Engineer: The target is small ribosomal subunit protein uS19 from Saccharomyces cerevisiae: SQAVNAKKRVFKTHSYRGVDLEKLLEMSTEDFVKLAPARVRRRFARGMTSKPAGFMKKLRAAKLAAPENEKPAPVRTHMRNMIIVPEMIGSVVGIYNGKAFNQVEIRPEMLGHYLGEFSITYTPVRHGRAGATTSRFIPLK

The starting nanobody, numbered sequentially, is: QLQLVESGGGLVQAGGSMRLSCAASRNTNLDIMGWHRQAPGKQRELVAKIYSTLPMYADSVKGRFTISRDNTKNTVYLQMNSLKVEDTAVYYCAAGLHPSLGIYWGQGTQVTVSS

Predicted complex (target, then binder):
Amino acid sequence: SQAVNAKKRVFKTHSYRGVDLEKLLEMSTEDFVKLAPARVRRRFARGMTSKPAGFMKKLRAAKLAAPENEKPAPVRTHMRNMIIVPEMIGSVVGIYNGKAFNQVEIRPEMLGHYLGEFSITYTPVRHGRAGATTSRFIPLK
Amino acid sequence: QLQLVESGGGLVQAGGSMRLSCAASRNTNLDIMGWHRQAPGKQRELVAKIYSTLPMYADSVKGRFTISRDNTKNTVYLQMNSLKVEDTAVYYCAAGLHPSLGIYWGQGTQVTVSS
């Protein structure tokens, strides 16, 4: 009965553990975590306490500040072990890989994965005779 | 799909108040919800938007308009106080997670402020 001018989103249908995208978009982070496998639930419970909250606050601010029809400003993070939750969909994240921040737009297909899965760890350039680094390179961390 | 239905528009005298409502067909907690307006002969402009509990306003309406949301009713409100003739426009409700995912628009509601 209501005429809607709304532009249809161009997504393939997506589900996560039997729950479709529209329902996932209604979930709080807590409800989403309850839906996730036990390994994800345990890691989330043992994961970062204050740092994930601060990161999420920055993502919200970036989304709000973005002009219509523009992507939010990237928010950089070193938290490669952060689980991607529904609230992060649509954010742009710079994910550290040991040398640089790889910019990634968060999409529904990424739900339940770690941020680091989308920023491949840097392997240093080889030097010397064969351009090779010794076997235990990258002791800096 | 998201459907947005505006209500509350109409005719009001300058200095008066009006509250617009925008009912959504689903939970929009993760959406940026907003109000835009388009006066005759002008481009559509942002009036206010809200994400989570964080509002943002155009300079022209700060201090006069308040955006709020009631998540139990999936409804976003625009309280407009101290209305001016310049506020006359069609007001549109908008929702979106991200521009590249699309923006949903309502059909609009007319607000006319008479002197």
């Amino acid at each position: 009965s209501q005429a809607v001018n709304a532009k249809k989103r161009v997504f393939k249908t997506h589900s996560y553990r039997g729950v479709d995208l529209e329902k996932l978009l209604e979930m709080s982070t807590e409800d989403f975590v309850k839906l996730a496998p036990a390994r994800v639930r345990r890691r989330f419970a043992r994961g970062m306490t204050s740092k994930p909250a601060g990161f999420m606050k920055k993502l919200r601010a970036a989304k709000l500040a973005a002009p219509e029809n523009e992507k939010p400003a990237p928010v950089r993070t070193h938290m490669r072990n952060m689980i991607i939750v529904p609230e992060m969909i649509g954010s742009v994240v710079g994910i550290y890989n040991g040398k640089a921040f790889n910019q990634v737009e968060i999409r529904p297909e990424m739900l339940g994965h770690y941020l680091g899965e989308f920023s491949i760890t840097y392997t240093p350039v080889r030097h010397g005779r064969a351009g090779a680094t010794t076997s235990r390179f990258i002791p800096l961390k | 799909q998201l459907q947005l239905v505006e209500s509350g528009g109409g005719l009001v005298q300058a200095g008066g108040s009006m509250r617009l409502s925008c009912a959504a067909s689903r939970n929009t907690n993760l959406d940026i919800m907003g109000w835009h307006r388009q006066a005759p002969g002008k481009q559509r402009e942002l009036v206010a938007k809200i994400y989570s509990t964080l509002p943002m306003y155009a300079d022209s309406v700060k201090g006069r308009f308040t955006i709020s949301r009631d998540n139990t009713k999936n409804t976003v409100y625009l309280q407009m106080n101290s209305l001016k003739v310049e506020d006359t426009a069609v007001y549109y409700c908008a929702a979106g997670l991200h521009p590249s995912l699309g923006i949903y628009w309502g059909q609009g509601t007319q607000v006319t402020v008479s002197s």

Analyst: Everything said here about structures and binding comes from computational prediction, not measurement.

Engineer: Tighter or looser binding after L30I, L54I and L97I?

Analyst: Looser, by prediction, so the starting design stays. In CDR1, Ile30 keeps target Pro86 and Glu87 but loses Leu25. CDR3's Ile97 trades target Leu25 for Ile89, while CDR2's Ile54 settles against target Leu64. Leaving Leu25 may be the cost, but no mutation is isolated.

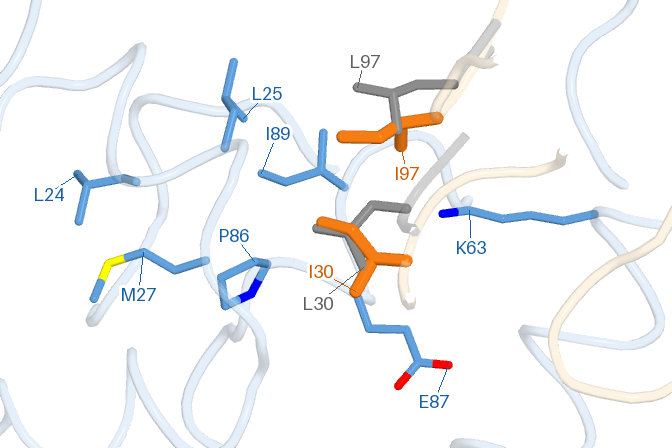
L30I and L97I near target Leu25, Pro86 and Ile89, with old side chains gray, new ones orange and target residues blue. The close-ups each come from a single predicted structure, whose polar contacts are dashed; the text follows the consensus of the predictions, so the two can differ.

Engineer: True or false: the G96V variant binds less tightly than the starting design.

Analyst: False; predicted binding is roughly equal, and glycine stays. This CDR3 position has no steady contact beforehand, and valine only grazes target Glu68.

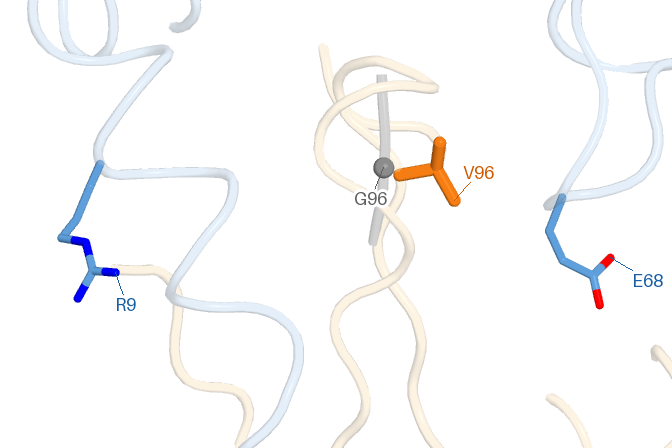
G96V near target Arg9 and Glu68.

Engineer: Assume M56L is introduced. Is binding predicted to drop?

Analyst: No, it's predicted to rise slightly, so M56L is kept. In CDR2, methionine touches target Leu64 and Ala65, leucine only Leu64. The less flexible side chain may suit that hydrophobic spot, though the pose also shifts.

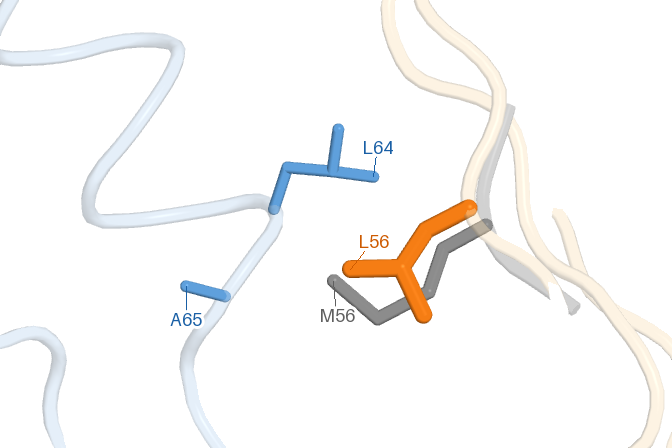
M56L near target Leu64 and Ala65.

Engineer: Tighter or looser after N29R, L30N, H98F and P99A?

Analyst: Tighter in the prediction, and all four carry forward. In CDR1, previously idle position 29 now hydrogen-bonds to the backbone of target Glu26, and Asn30 exchanges some packing for hydrogen bonds to the backbone of target Leu25 and Met27. In CDR3, Phe98 leaves target Pro72 and gains Ile89 and Pro108, while Ala99 trades target Asn69 for Lys71. The backbone bonds plausibly help, but the credit belongs to the group.

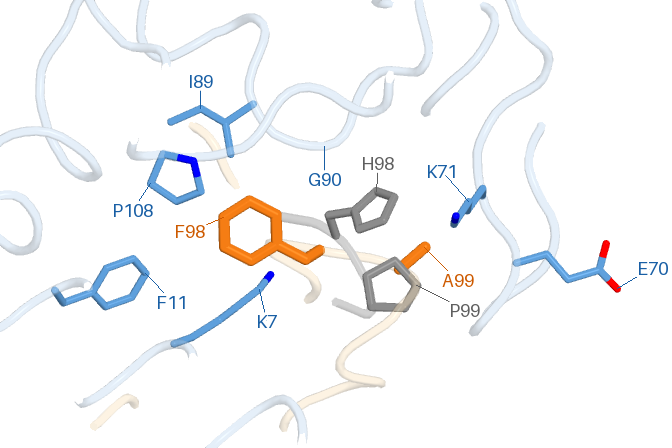
H98F and P99A near target Glu70, Lys71, Ile89 and Pro108.

Engineer: True or false: the S52F variant binds less tightly than the best design so far.

Analyst: False; it's predicted to bind more tightly, and is kept. Serine has no lasting contact here in CDR2, whereas phenylalanine lies against target Arg60 and Glu87. Its ring probably covers the nonpolar stretches of those charged side chains.

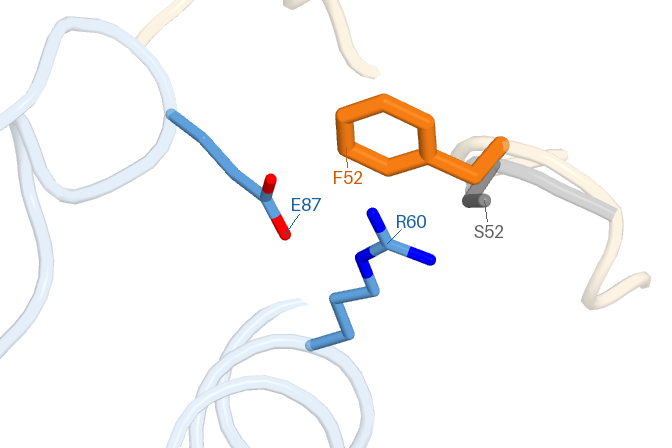
S52F near target Arg60 and Glu87.

Engineer: Suppose F52V, P55I, F98V and S100Y go in. Is binding predicted to drop?

Analyst: No, it's predicted to stay level, and none is kept. In CDR2, Val52 retains target Arg60 but loses Glu87, and position 55 still only brushes target Leu64. In CDR3, Val98 loses target Ile89 and Pro108, while Tyr100 swaps a hydrogen bond with target Glu105 for one with Arg107 and meets Phe11. Gains and losses may cancel.

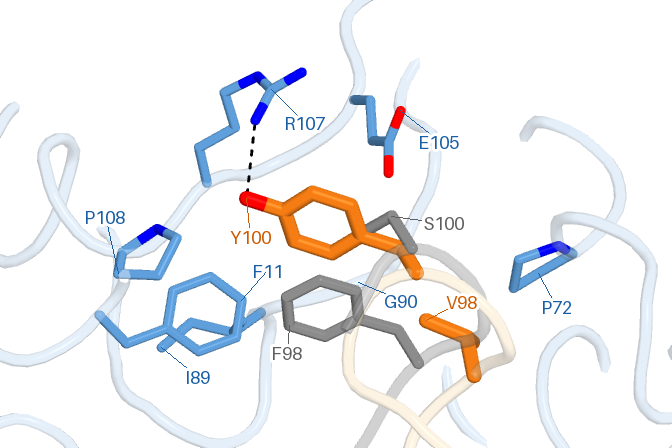
F98V and S100Y near target Phe11, Ile89, Glu105 and Arg107.

Engineer: Tighter or looser after F98H alone?

Analyst: Neither, really, in the prediction, so Phe98 stays. Histidine only skims target Ile89 and Gly90, but the pose shifts and binder Ala99 gains a backbone hydrogen bond with target Glu68. Phenylalanine appears dispensable here.

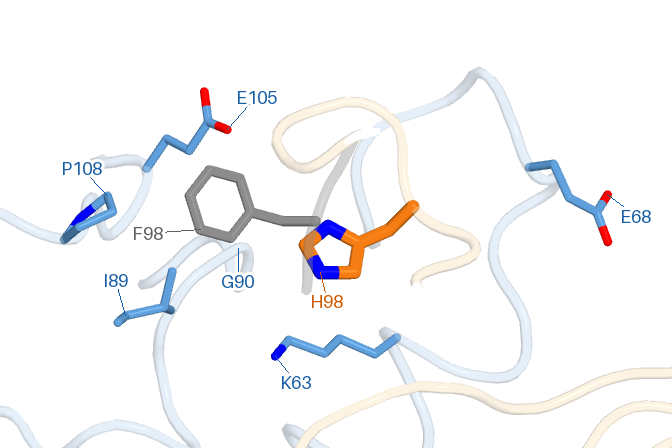
F98H near target Glu68, Ile89, Gly90 and Pro108.

Engineer: True or false: with R26K, N30E, F52E and G102Q, the nanobody binds less tightly.

Analyst: True, predicted binding is far weaker, and all are dropped. No reliable pose emerges, so the new contacts are unknown. Binder Asn30 previously bonds to the target backbone and Phe52 touches target Glu87. Glutamates might be repelled by this acidic region, but the cause isn't isolated.

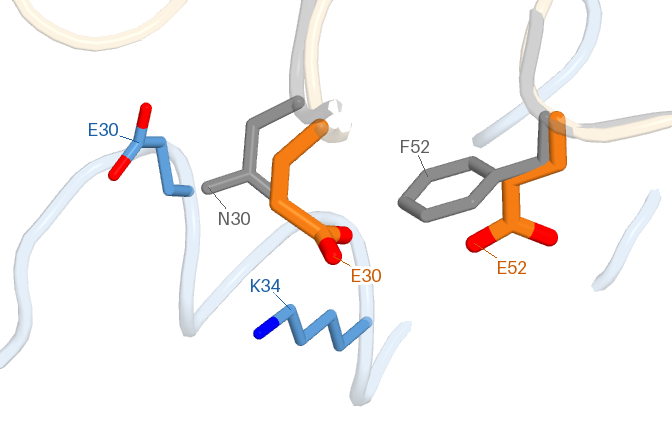
N30E and F52E with target Glu30 and Lys34, the old binder laid onto the new pose.

Engineer: Assume R29G, L56M, F98H and S100D are introduced. Is binding predicted to drop?

Analyst: Yes, it's predicted to drop, so none is kept. Binder Gly29 loses the bond to target Glu26's backbone. Binder Asp100 gains a salt bridge with target Arg107 but puts negative charge beside Glu105, serine's former partner. Both could hurt. Judging by the single mutations, restoring the binder's Met56 and His98 probably costs little.

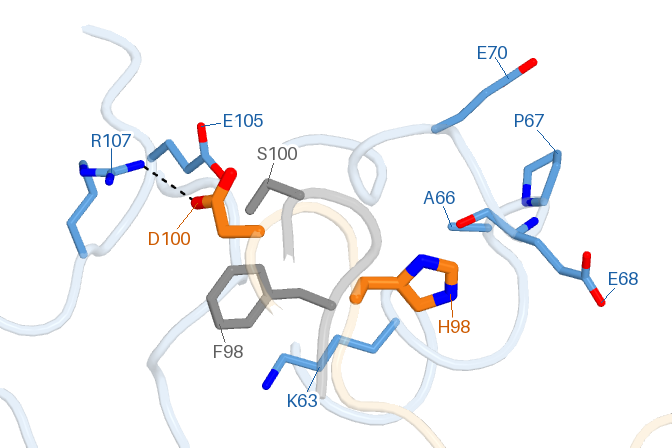
F98H and S100D near target Glu68, Glu105 and Arg107.

Engineer: Tighter or looser after R26K, K49L, F52W and G102D?

Analyst: Far looser, by prediction, and the set is discarded. There is no trustworthy pose to interpret. Beforehand, CDR2's Lys49 bonds to the backbone of target Leu64 and Ala66 and pairs with Glu68. Leucine can do neither, making it one suspect among four.

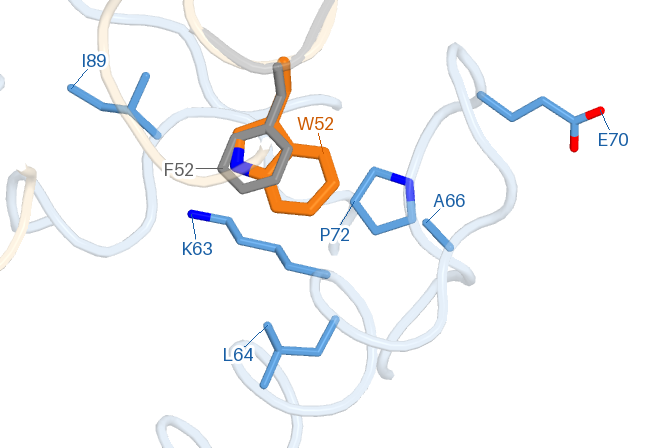
F52W with target Lys63, Leu64 and Ala66, the old binder laid onto the new pose.

Engineer: True or false: the variant with L97R, L101R and G102L binds less tightly than the best design so far.

Analyst: False; it's modelled to bind more tightly, and all three CDR3 mutations stay. Arg97 still touches target Leu25, Arg101 goes from grazing target Pro108 to resting on Val10, and Leu102 reaches target Ala6 and Lys7, where glycine has no steady partner. Engaging the target's N-terminal stretch may outweigh some lost CDR1 contacts.

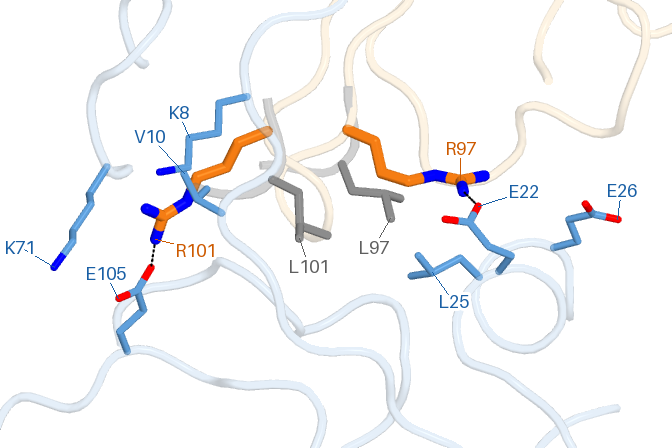
L101R and L97R near target Val10, Leu25, Glu26 and Glu105.

Engineer: Suppose N30L, K49I, A99I and R101V go in. Is binding predicted to drop?

Analyst: Yes, it's predicted to drop sharply, with no dependable pose, so none stays. The binder's Asn30 and Lys49 hydrogen-bond to the backbone of target Leu25 and Leu64, which hydrocarbon side chains cannot do. Disturbing Ala99 on target Leu25, or Arg101 on target Val10, could also contribute.

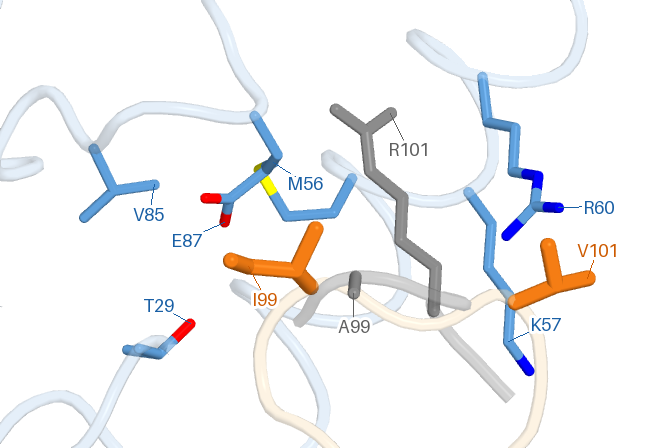
A99I and R101V with target Lys57, Arg60 and Glu87, the old binder laid onto the new pose.

Engineer: Tighter or looser after L102Q?

Analyst: Neither, really, as modelled, and leucine stays. Packing against target Ala6 and Lys7 gives way to faint contact with Asn5 and Lys8, suggesting that this packing isn't essential.

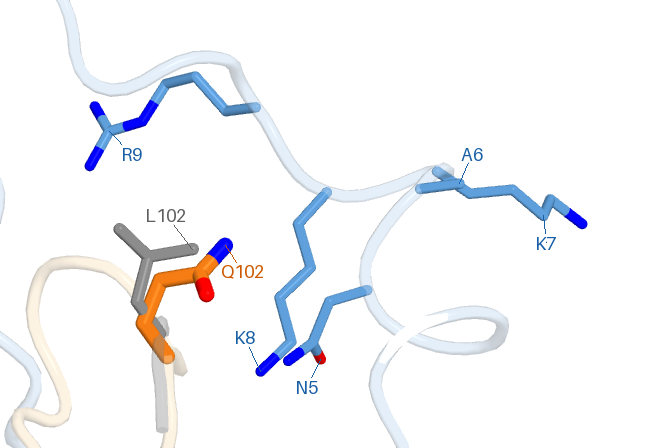
L102Q near target Asn5, Ala6, Lys7 and Lys8.

Engineer: True or false: the F52W variant binds less tightly.

Analyst: False; predicted binding is about equal, so Phe52 remains. Both rings cover target Arg60 and Glu87, and the larger brings no evident benefit. F52W alone therefore seems unlikely to explain the earlier collapse.

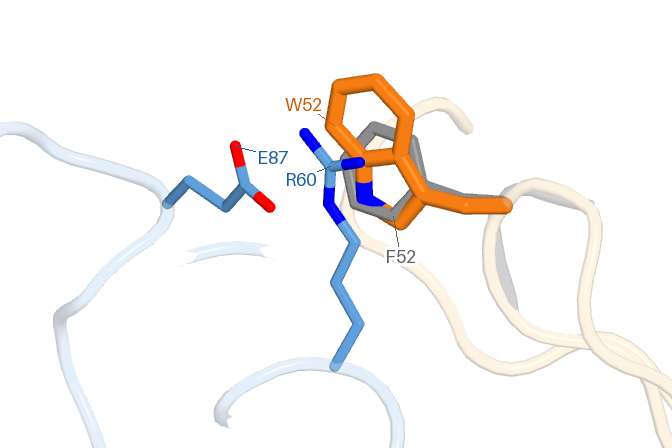
F52W near target Arg60 and Glu87.

Engineer: Assume N27K, L56E and I103Y are introduced. Is binding predicted to drop?

Analyst: Yes, it's predicted to drop, and they are set aside. CDR1's Lys27 still touches target Glu26 but loses the hydrogen bond to its backbone. Binder Glu56 puts a charge against the target's hydrophobic Leu64. Either may hurt, while CDR3's Tyr103 contacts target Glu68 as isoleucine does.

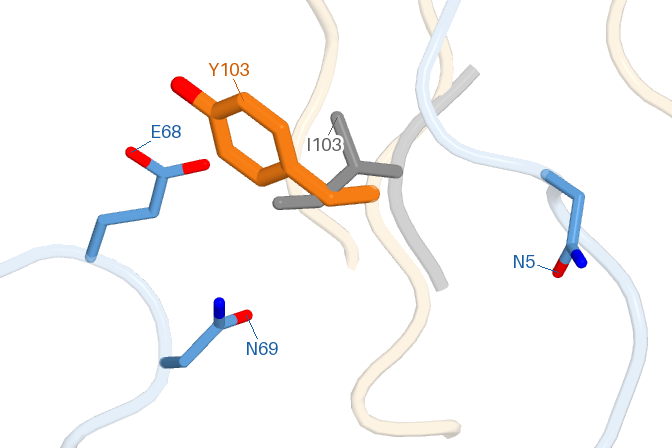
I103Y near target Asn5, Glu68 and Asn69.

Engineer: Tighter or looser after A99G?

Analyst: Tighter, by prediction, and it's kept. Alanine rests on target Leu25, whereas glycine merely brushes Lys63, Glu70, Ile89 and Gly90, so its own contacts don't explain the gain. Glycine may let CDR3 relax, and elsewhere binder Arg26 gains a salt bridge with target Glu26.

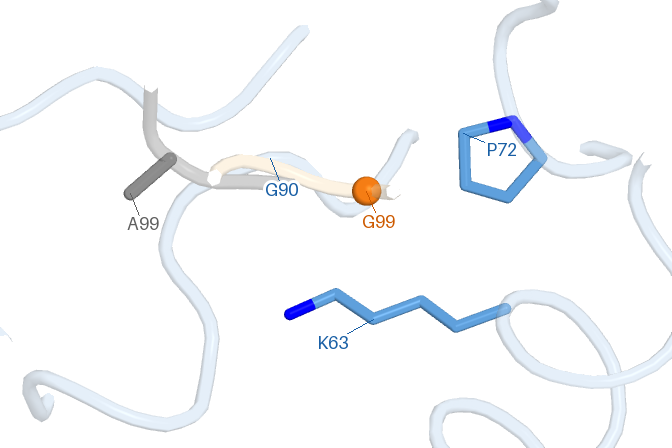
A99G with target Lys63, Pro72 and Gly90, the old binder laid onto the new pose.

Engineer: Which design is best overall?

Analyst: The one carrying N29R, L30N, S52F, M56L, L97R, H98F, P99G, L101R and G102L. Its interface is confidently modelled, and it's predicted to bind far better than the start: QLQLVESGGGLVQAGGSMRLSCAASRNTRNDIMGWHRQAPGKQRELVAKIYFTLPLYADSVKGRFTISRDNTKNTVYLQMNSLKVEDTAVYYCAAGRFGSRLIYWGQGTQVTVSS

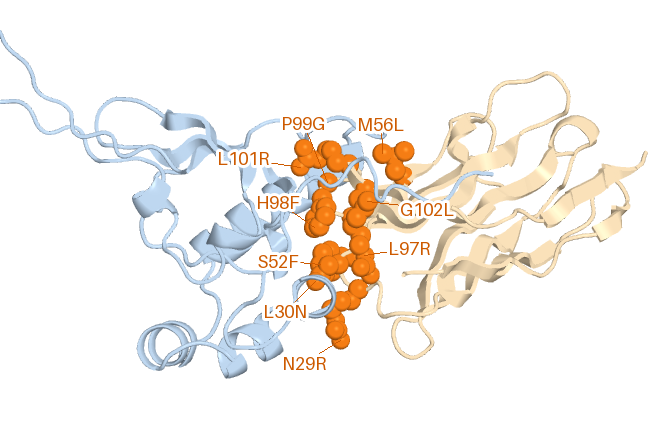
The final complex, with the target pale blue, the binder pale orange and side chains that differ from the start as orange spheres.

Engineer: What does this target want from a binder?

Analyst: The predictions favor hydrogen bonds to its backbone, from binder Arg29 and Asn30 to target residues 25 to 27, and from binder Lys49 to target Leu64 and Ala66. In CDR2 they favor an aromatic at 52 against target Arg60 and Glu87 and, slightly, leucine at 56 against target Leu64, which the binder's unchanged Tyr51 also covers.

In CDR3 they favor glycine at 99, while 98 and 102 tolerate alternatives. Positive charge appears to suit the acidic patches: in the final model, binder Arg26 pairs with target Glu22 and Glu26, Arg97 with target Glu26, Arg101 with target Glu105, and framework Arg44 with target Glu68.

The predictions disfavor acidic residues at binder positions 30, 52, 56, 100 and 102, and hydrophobic replacements for Lys49, though those warnings all come from combined mutations.